Client: My target is the bacterial type IV pilus biogenesis/stability protein PilW: MNHFSLWMAGALLLTLAGCAQQGAVEKASPESRSDRQVNVQARIHTELGAGYFSRGQYAIALQELNIARAADPGYAPAYSVLGLVHAELREDRQAEESFRRAIDLSPNYSEAHNNYGLFLCQRGRAAESLARFEAALSNPLYATPETALANAGVCAMEKGDMAAAEVYFIRALKRAPRQPTALLGMAEFNYRKGHWLASRAQLRQLGEAAELGAQALWLGVRAERRLGDREAEASYGAQLRRRFPEAIQTQWLITGQYDQSGSLL

The starting nanobody, numbered sequentially, is: DVQLVESGGGVVQPGGSLRLSCVASGYISSIFAIGWYRQAPGKEREKVAHIFSSGLTLYADSAKGRFTISRDESKNTVYLQMNSLRPEDTAAYYCRAWGWDLTASYWGQGTLVTVSS

Backbone model:
């Protein structure tokens, strides 16, 4: 919606109201062609930056994003990805500046609002994070609102608002019944409420759709321990030790610290 | 909601070829990359190939020269052409997509490839 393109039939929107002779005006706009070429380069290098970020190659991701910003300083997605990279590097001031810049450039950019909300939640700024997730949801063209709903549920639960968390998770799962964050979040929610059979069922559903990460395996250990299924507990524990030997959840397993919940985000 | 459905897996002799398909549906214009991963029995899931919305591709070393990732935008489909298949290519193959929210990715259900004589 906010990316309503200037790709409309060869004219600036305001100049279309002037009814200018389109042939001459369109031919005389080489800046239009230059901006498109710069935008394409900015898009390409932003995509590369996001790809390297997803692989954990943060230094290379920064290099690509710097190229993207040089090509188009107004390309909002570059700043949203840059915020994520800085957040992983624990460069919190630069992360927040980058997220704010993305939103300033594109106020209805739901993915940037969601990413900023996640950063805020991870830094214990829950009220601010929920405002960002709601801003993401306010755009009806947001293709994956279940992502922001799931994140909001986790953040509400982490600040102790279990009633709000449940509502967010239900809304997310109604839109996308297999959304991974919502399934894990609801499974943790049910574990905390003592509904360990429901927690088990949601973890099984998640495992059918995706490979379980360390946090999910740790919940599996805790839930099956509560349910008294030693074989299932051991299976989750073996997977956790084998696949994530350096994770904090594996240390909690080895030292028997079953009261540690961990981070869902 | 973005959904991914893989197909094209099967049993093939060493040296053979298969083409895997990943059909994407939902709001795919927010997707910046789609990739193929595989998981052999007892091993961790590993990347195979990626294609970005710009058309750029990246390959794992094990795939270079034998596998080709491509996209047909008119069908919202990403392909993995696998040639000169070896027994060590036996795995479940998964399609994965990333949106610009980067905090989550979307996985398909997988398709099984078996390379045996």
């Amino acid at each position: 919606m906010n990316h309503f393109s200037l790709w409309m039939a060869g004219a600036l929107l305001l100049t279309l109201a002037g009814c200018a002779q389109q042939g001459a005006v369109e031919k005389a706009s080489p800046e239009s062609r230059s901006d498109r070429q710069v935008n394409v380069q900015a898009r390409i290098h932003t995509e590369l930056g996001a790809g390297y970020f997803s692989r954990g190659q943060y230094a290379i991701a920064l290099q690509e994003l710097n190229i993207a910003r040089a090509a188009d300083p107004g390309y909002a997605p570059a700043y949203s990805v840059l915020g994520l990279v800085h957040a992983e590097l624990r460069e919190d001031r630069q992360a927040e500046e980058s997220f704010r810049r993305a939103i300033d450039l594109s106020p209805n950019y739901s993915e940037a609002h969601n990413n900023y909300g996640l950063f805020l939640c991870q830094r214990g700024r829950a009220a601010e994070s929920l405002a960002r997730f709601e801003a993401a949801l306010s755009n009806p063209l947001y293709a994956t609102p279940e992502t922001a709903l799931a994140n909001a549920g986790v953040c509400a639960m982490e600040k102790g608002d279990m009633a709000a968390a449940e509502v967010y998770f239900i809304r997310a799962l109604k839109r996308a019944p297999r959304q991974p964050t919502a399934l894990l979040g609801m499974a943790e929610f049910n574990y905390r409420k003592g509904h360990w059979l429901a927690s088990r069922a949601q973890l099984r559903q998640l495992g059918e759709a995706a490979e379980l990460g360390a946090q999910a395996l740790w919940l599996g250990v805790r839930a099956e321990r509560r349910l008294g299924d030693r074989e299932a507990e051991a299976s989750y524990g073996a997977q956790l030790r084998r696949r994530f030997p350096e994770a904090i959840q594996t240390q909690w397993l080895i030292t028997g610290q079953y009261d540690q919940s961990g981070s869902l985000l | 909601d973005v959904q991914l459905v893989e197909s094209g897996g099967g049993v093939v002799q060493p040296g053979g070829s298969l083409r895997l398909s990943c059909v994407a549906s939902g709001y795919i214009s927010s997707i910046f990359a789609i990739g193929w991963y595989r998981q052999a029995p007892g091993k961790e899931r590993e990347k195979v190939a990626h294609i970005f919305s710009s058309g750029l591709t990246l390959y794992a070393d094990s795939a270079k020269g034998r596998f080709t990732i491509s996209r047909d935008e008119s069908k919202n489909t990403v392909y993995l052409q696998m040639n000169s298949l070896r027994p060590e290519d036996t795995a479940a193959y998964y399609c994965r997509a990333w949106g610009w929210d980067l905090t989550a990715s979307y996985w398909g259900q997988g398709t099984l490839v078996t390379v045996s004589s």

Consultant: All structures and outcomes here are computed predictions, untested by experiment.

Client: Binder Leu56 rests against target Leu48, and Trp100 against target Glu111. Does predicted binding get worse or better with p.Leu56Ser + p.Trp100Phe?

Consultant: Worse, most likely, so the start remains the current lead. The nanobody shifts, Phe100 meets target Ala28, Ser29, Pro30 and Glu111, and Ser56 only grazes Ile44 and Glu47. Losing leucine's hydrophobic contact may contribute.

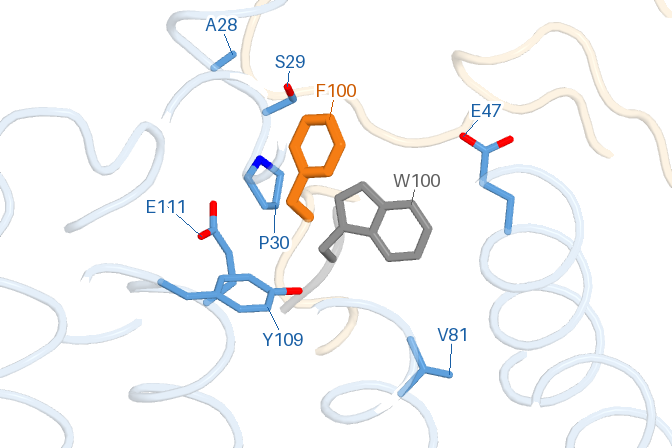
The p.Trp100Phe site near target Pro30 and Glu111, with the old side chain gray, the new orange and target residues blue. Throughout, dashed lines are the polar contacts of just the one model drawn; some don't hold up in repeat predictions, and the text doesn't count them.

Client: Binder Tyr27 brushes target Ala143, Ser54 hydrogen-bonds to target Glu47, and Tyr106 has no steady partner. Is p.Tyr27Ala + p.Ser54Asp + p.Tyr106Gly expected to keep, gain or lose binding?

Consultant: Likely to lose a great deal, with no reliable placement. Aspartate could repel Glu47 where serine's hydroxyl suits it.

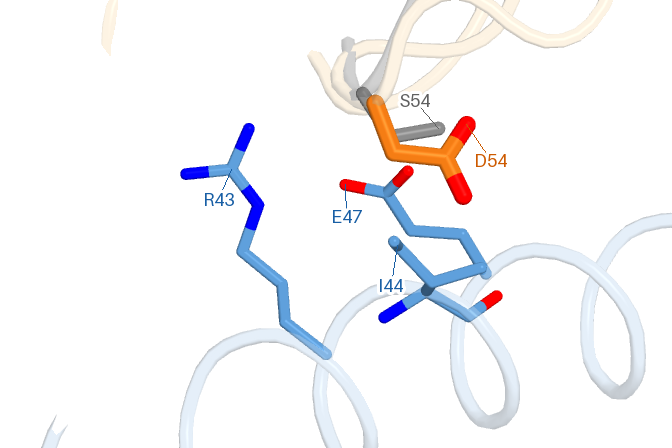
The p.Ser54Asp site, overlaid on the earlier pose, near target Arg43, Ile44 and Glu47.

Client: Binder Asp101, in CDR3, contacts target Glu111 and hydrogen-bonds to Thr147. Does p.Tyr27Leu + p.Asp101Leu favour binding or disfavour it?

Consultant: The prediction strongly disfavours it, and no convincing complex emerges. Leucine's side chain cannot make that hydrogen bond, which may matter.

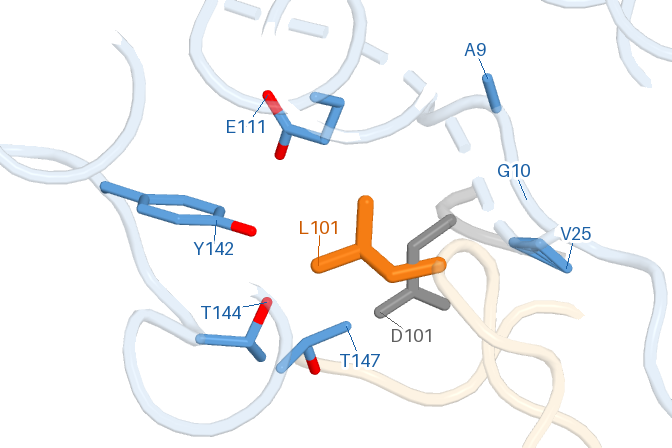
The p.Asp101Leu site near target Glu111, Thr144 and Thr147.

Client: Binder His50 lacks a steady partner, while Ser53 bonds to target Glu47 and Asp101 to Thr147. Should I expect p.His50Trp + p.Ser53Tyr + p.Asp101Thr to boost binding?

Consultant: No, expect a steep decline and an uncertain pose. Two larger rings may crowd CDR2, and threonine lacks aspartate's charge.

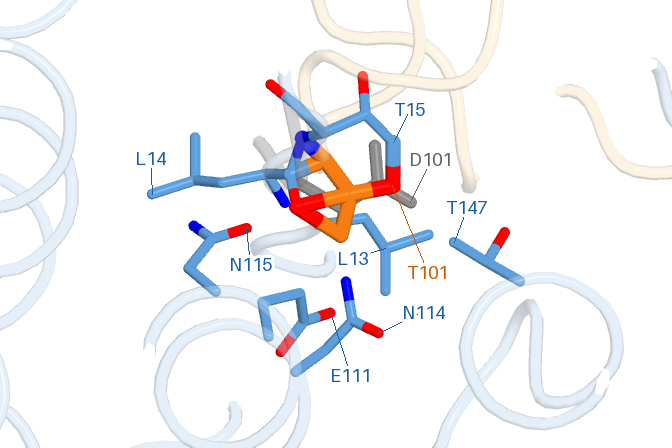
The p.Asp101Thr site near target Glu111, Asn115 and Thr147.

Client: Binder Phe32 touches target Glu47 and Ala50, Phe52 touches Leu48 and Gly51, and Trp98 skims target Ser54. Any binding benefit from p.Phe32Leu + p.Phe52Leu + p.Trp98Phe?

Consultant: Yes, a large predicted benefit, making this the current lead. Both leucines meet Glu47, Leu52 keeps Leu48, and Phe98 settles against target Ser54. The pose shifts, and framework Gln39 bonds to target Arg243's backbone. Smaller hydrophobic side chains may fit this helix more closely, though no single replacement can take the credit.

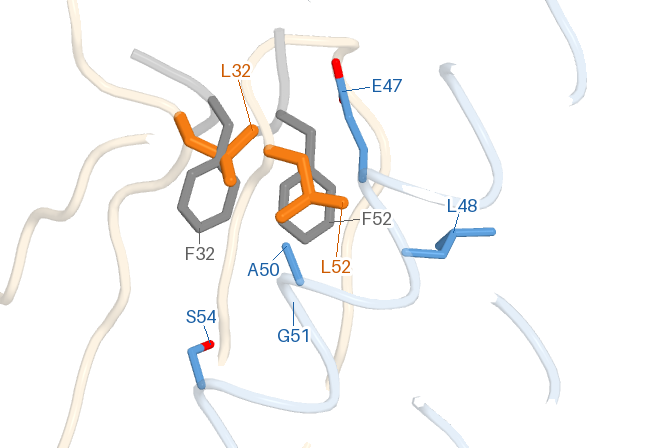
The p.Phe52Leu and p.Phe32Leu sites near target Glu47, Leu48 and Gly51.

Client: Binder Tyr59's backbone bonds to target Arg55, and Asp101 lies against Glu111. Does binding get worse or better with p.Tyr59Gln + p.Asp101Phe?

Consultant: Much worse, most likely, with no trustworthy pose. Glutamine could keep a backbone bond, so I suspect the phenyl ring in polar surroundings.

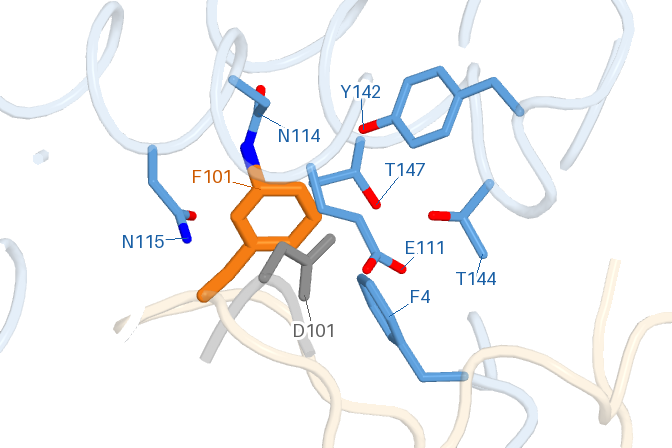
The p.Asp101Phe site near target Glu111, Asn114 and Asn115.

Client: Binder Leu52 contacts target Glu47 and Leu48, Ser53 bonds to Glu47, and Trp100 nestles among Thr46, Glu47, Pro77, Val81 and Glu111. Would p.Leu52Phe + p.Ser53Arg + p.Trp100Phe keep, gain or lose binding?

Consultant: Likely to lose heavily. The nanobody moves, Phe52 trades Leu48 for Gly51, and Arg53 bonds to target Ser29 and pairs with Glu31. Phe100 touches only Pro30 and Glu111, suggesting it underfills tryptophan's niche.

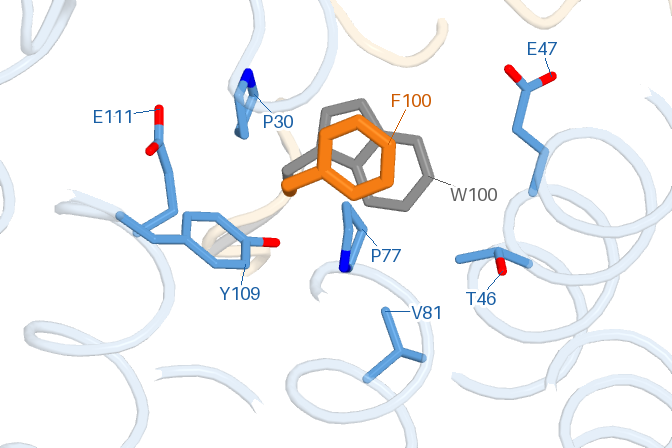
The p.Trp100Phe site near target Pro30, Pro77, Val81 and Glu111.

Client: With binder Leu52 on target Glu47 and Leu48, and Asp101 on Glu111, does p.Leu52Phe + p.Asp101Gly favour binding or disfavour it?

Consultant: It is strongly disfavoured in the prediction. Phe52 again loses Leu48, Gly101 makes only faint contacts, and the Gln39 bond to target Arg243 disappears. Both returns to Phe52 lose that bond, hinting that leucine supports the current lead's orientation.

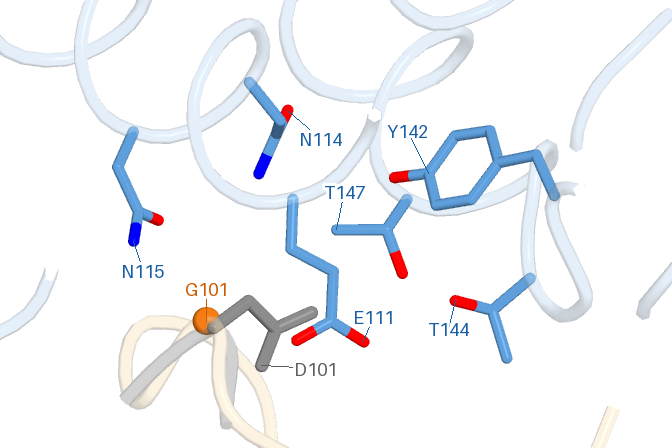
The p.Asp101Gly site near target Glu111, Asn115 and Thr147.

Client: Binder Ser53 bonds to target Glu47, and Leu58 covers Gly51, Tyr52 and Arg55. Should I expect a boost from p.Ser53Asp + p.Leu58Ala?

Consultant: No, expect a sharp drop in binding, without a dependable pose. Aspartate may repel Glu47, and alanine is probably too short to cover that patch.

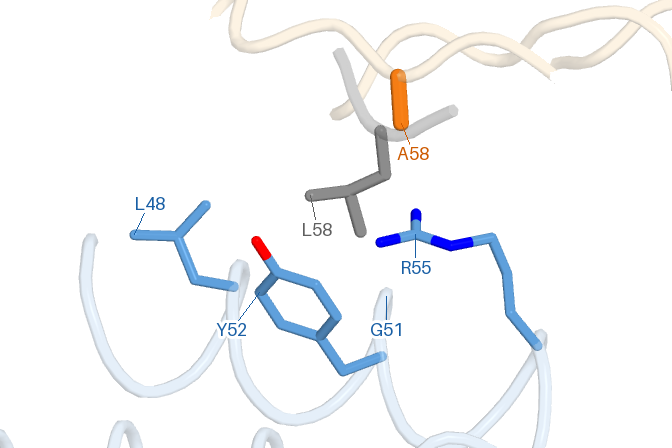
The p.Leu58Ala site near target Gly51, Tyr52 and Arg55.

Client: Binder Ile28 has no steady contact, while Ser53 has its bond to target Glu47. Any binding benefit from p.Ile28Thr + p.Ser53Arg?

Consultant: Yes, a predicted benefit, and this becomes the current lead. Thr28 still has no partner, Arg53 only brushes Glu47, and binder Leu56 gains target Ile44. These contacts do not clearly explain the gain, but Arg53's earlier appearance in a losing variant evidently does not rule it out.

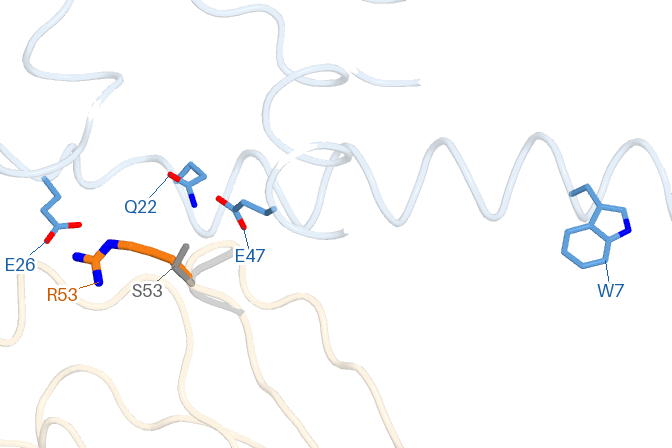
The p.Ser53Arg site near target Gln22, Glu26 and Glu47.

Client: Binder Ser29 grazes target Ala28, Arg53 grazes Glu47, and Ser54 bonds to Glu47 through backbone and side chain. Is binding worse or better with p.Ser29Tyr + p.Arg53Ile + p.Ser54Trp?

Consultant: Far worse, most likely, and the placement is unreliable. Tryptophan removes the hydroxyl serving Glu47 and may be too bulky there.

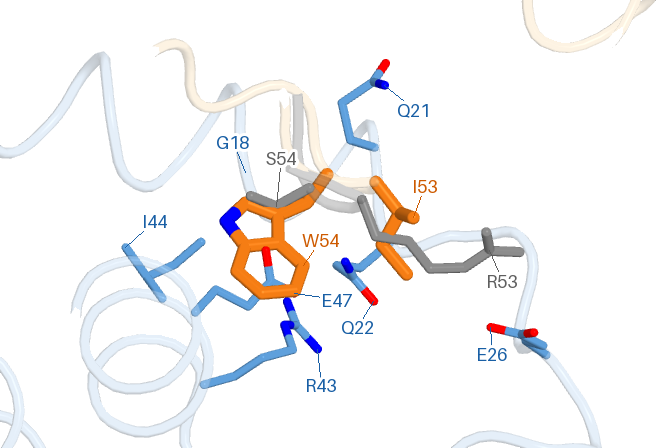
The p.Ser54Trp and p.Arg53Ile sites, overlaid on the earlier pose, near target Ile44 and Glu47.

Client: Binder Ser54 holds target Glu47, Phe98 rests on target Ser54, and Trp100 fills its niche by Pro77 and Val81. Would p.Ser54Arg + p.Phe98Gly + p.Trp100Ile keep, gain or lose binding?

Consultant: Likely to lose badly, with no credible complex. Removing two aromatic groups probably strips away packing, and arginine may not fit where serine does.

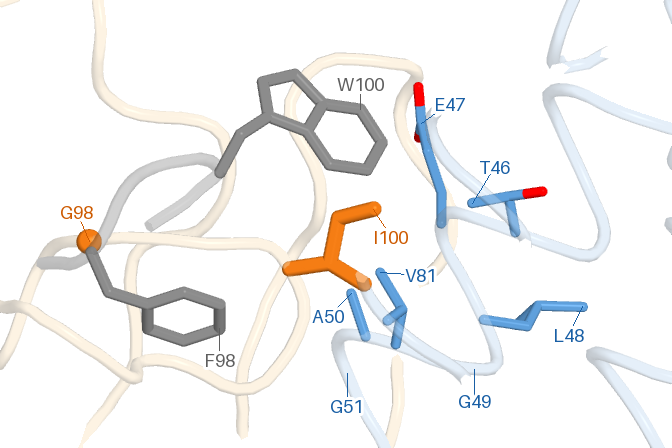
The p.Trp100Ile and p.Phe98Gly sites, overlaid on the earlier pose, near target Thr46, Glu47 and Val81.

Client: Binder Leu58 covers target Gly51, Tyr52 and Arg55, and Ser105 skims Pro180. Does p.Leu58Phe + p.Ser105Gln favour binding or disfavour it?

Consultant: The prediction disfavours it heavily. Phe58 contacts Leu48 and Tyr52 instead, while Gln105 remains peripheral. Binder His50 loses a bond to target Arg55, and Leu56 loses Ile44. The larger ring may displace CDR2.

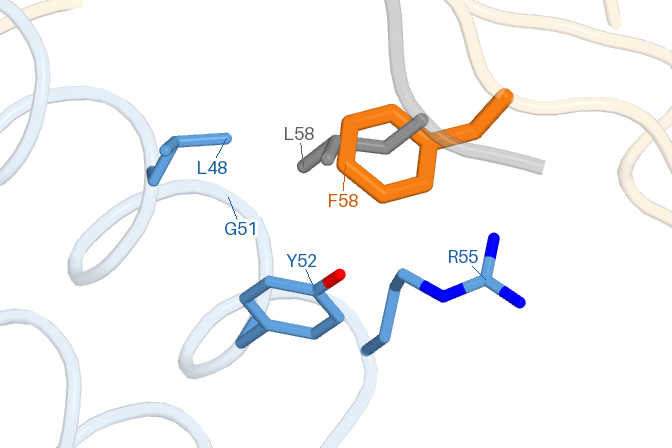
The p.Leu58Phe site near target Leu48, Tyr52 and Arg55.

Client: Binder Ile31 has no steady partner, and Asp101 touches target Glu111 and bonds to Thr144. Should I expect p.Ile31Trp + p.Asp101Arg to boost binding?

Consultant: No, expect a large decline and no settled pose. Although arginine complements Glu111's charge, the site may need a short hydrogen-bond acceptor.

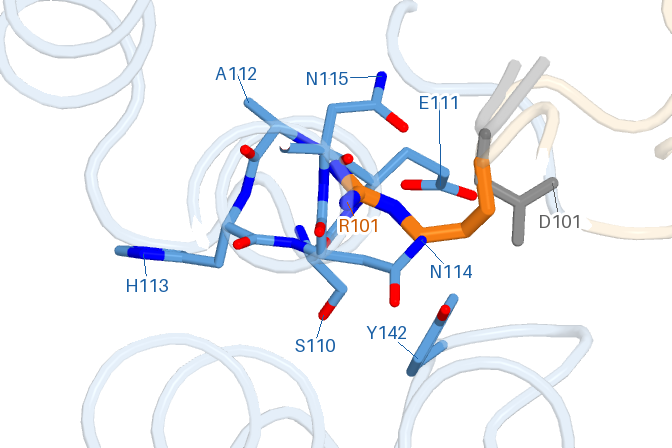
The p.Asp101Arg site, overlaid on the earlier pose, near target Glu111, Asn114 and Tyr142.

Client: Binder Gly55 grazes target Gln21, Tyr59's backbone bonds to Arg55, and Thr103 contacts Leu118. Any binding benefit from p.Gly55Pro + p.Tyr59Arg + p.Thr103Ser?

Consultant: None. It is a major predicted liability, leaving the placement unresolved. Proline may distort the CDR2 turn, arginine could repel Arg55, and serine offers Leu118 less surface.

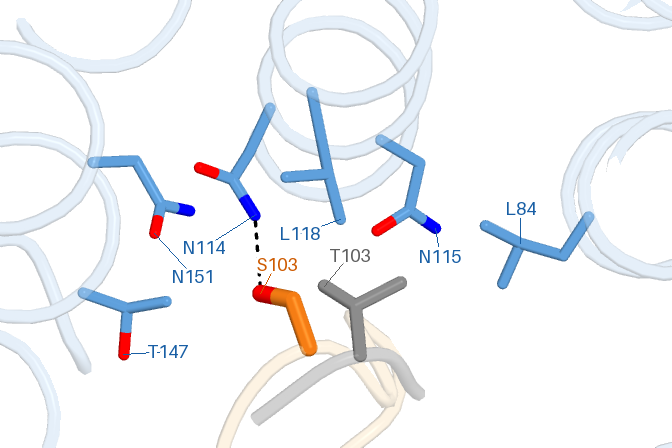
The p.Thr103Ser site near target Asn115, Leu118 and Thr147.

Client: Binder Tyr27 lies against target Ala143, and Ala33 has no steady contact. Does binding get worse or better with p.Tyr27Arg + p.Ala33Gly?

Consultant: Better, most likely, so both carry forward. Arg27 bonds to Ala143's backbone and forms a salt bridge with target Glu146, while binder Asp1 gains target Arg178. Gly33 has no partner, so charge pairing is a plausible, though unisolated, explanation.

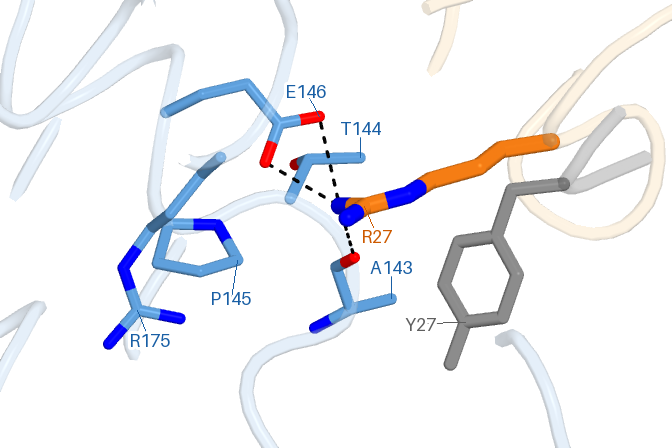
The p.Tyr27Arg site near target Ala143 and Glu146.

Client: Which design is best overall?

Consultant: That variant, which combines p.Tyr27Arg + p.Ile28Thr + p.Phe32Leu + p.Ala33Gly + p.Phe52Leu + p.Ser53Arg + p.Trp98Phe. It has a confidently modelled interface and far better predicted binding than the start: DVQLVESGGGVVQPGGSLRLSCVASGRTSSILGIGWYRQAPGKEREKVAHILRSGLTLYADSAKGRFTISRDESKNTVYLQMNSLRPEDTAAYYCRAFGWDLTASYWGQGTLVTVSS

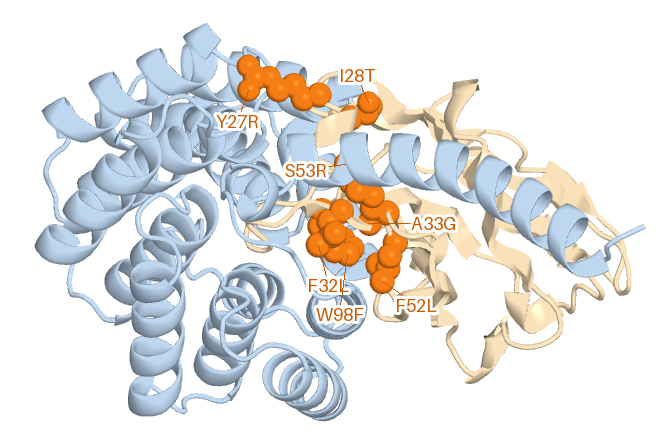
The final complex, with the target pale blue, the binder pale orange and changed side chains as orange spheres.

Client: What does this target want from a binder?

Consultant: Along the target helix from Ile44 to Arg55, the predictions favour leucines at binder positions 32, 52, 56 and 58, phenylalanine at 98, and a small hydroxyl at 54 for Glu47. In CDR3, they favour Trp100's large ring by target Pro77 and Val81, and Asp101's short acceptor near Thr144 and Thr147. Binder Leu102, never varied, packs against target Phe53 and Leu84. Arginine suits position 27, opposite target Glu146, and is accommodated at 53.

They argue against acids facing Glu47, phenylalanine at 52 or 58, shrinking 58 or 100, and replacing Asp101. Every variant combines replacements, so each preference remains an inference.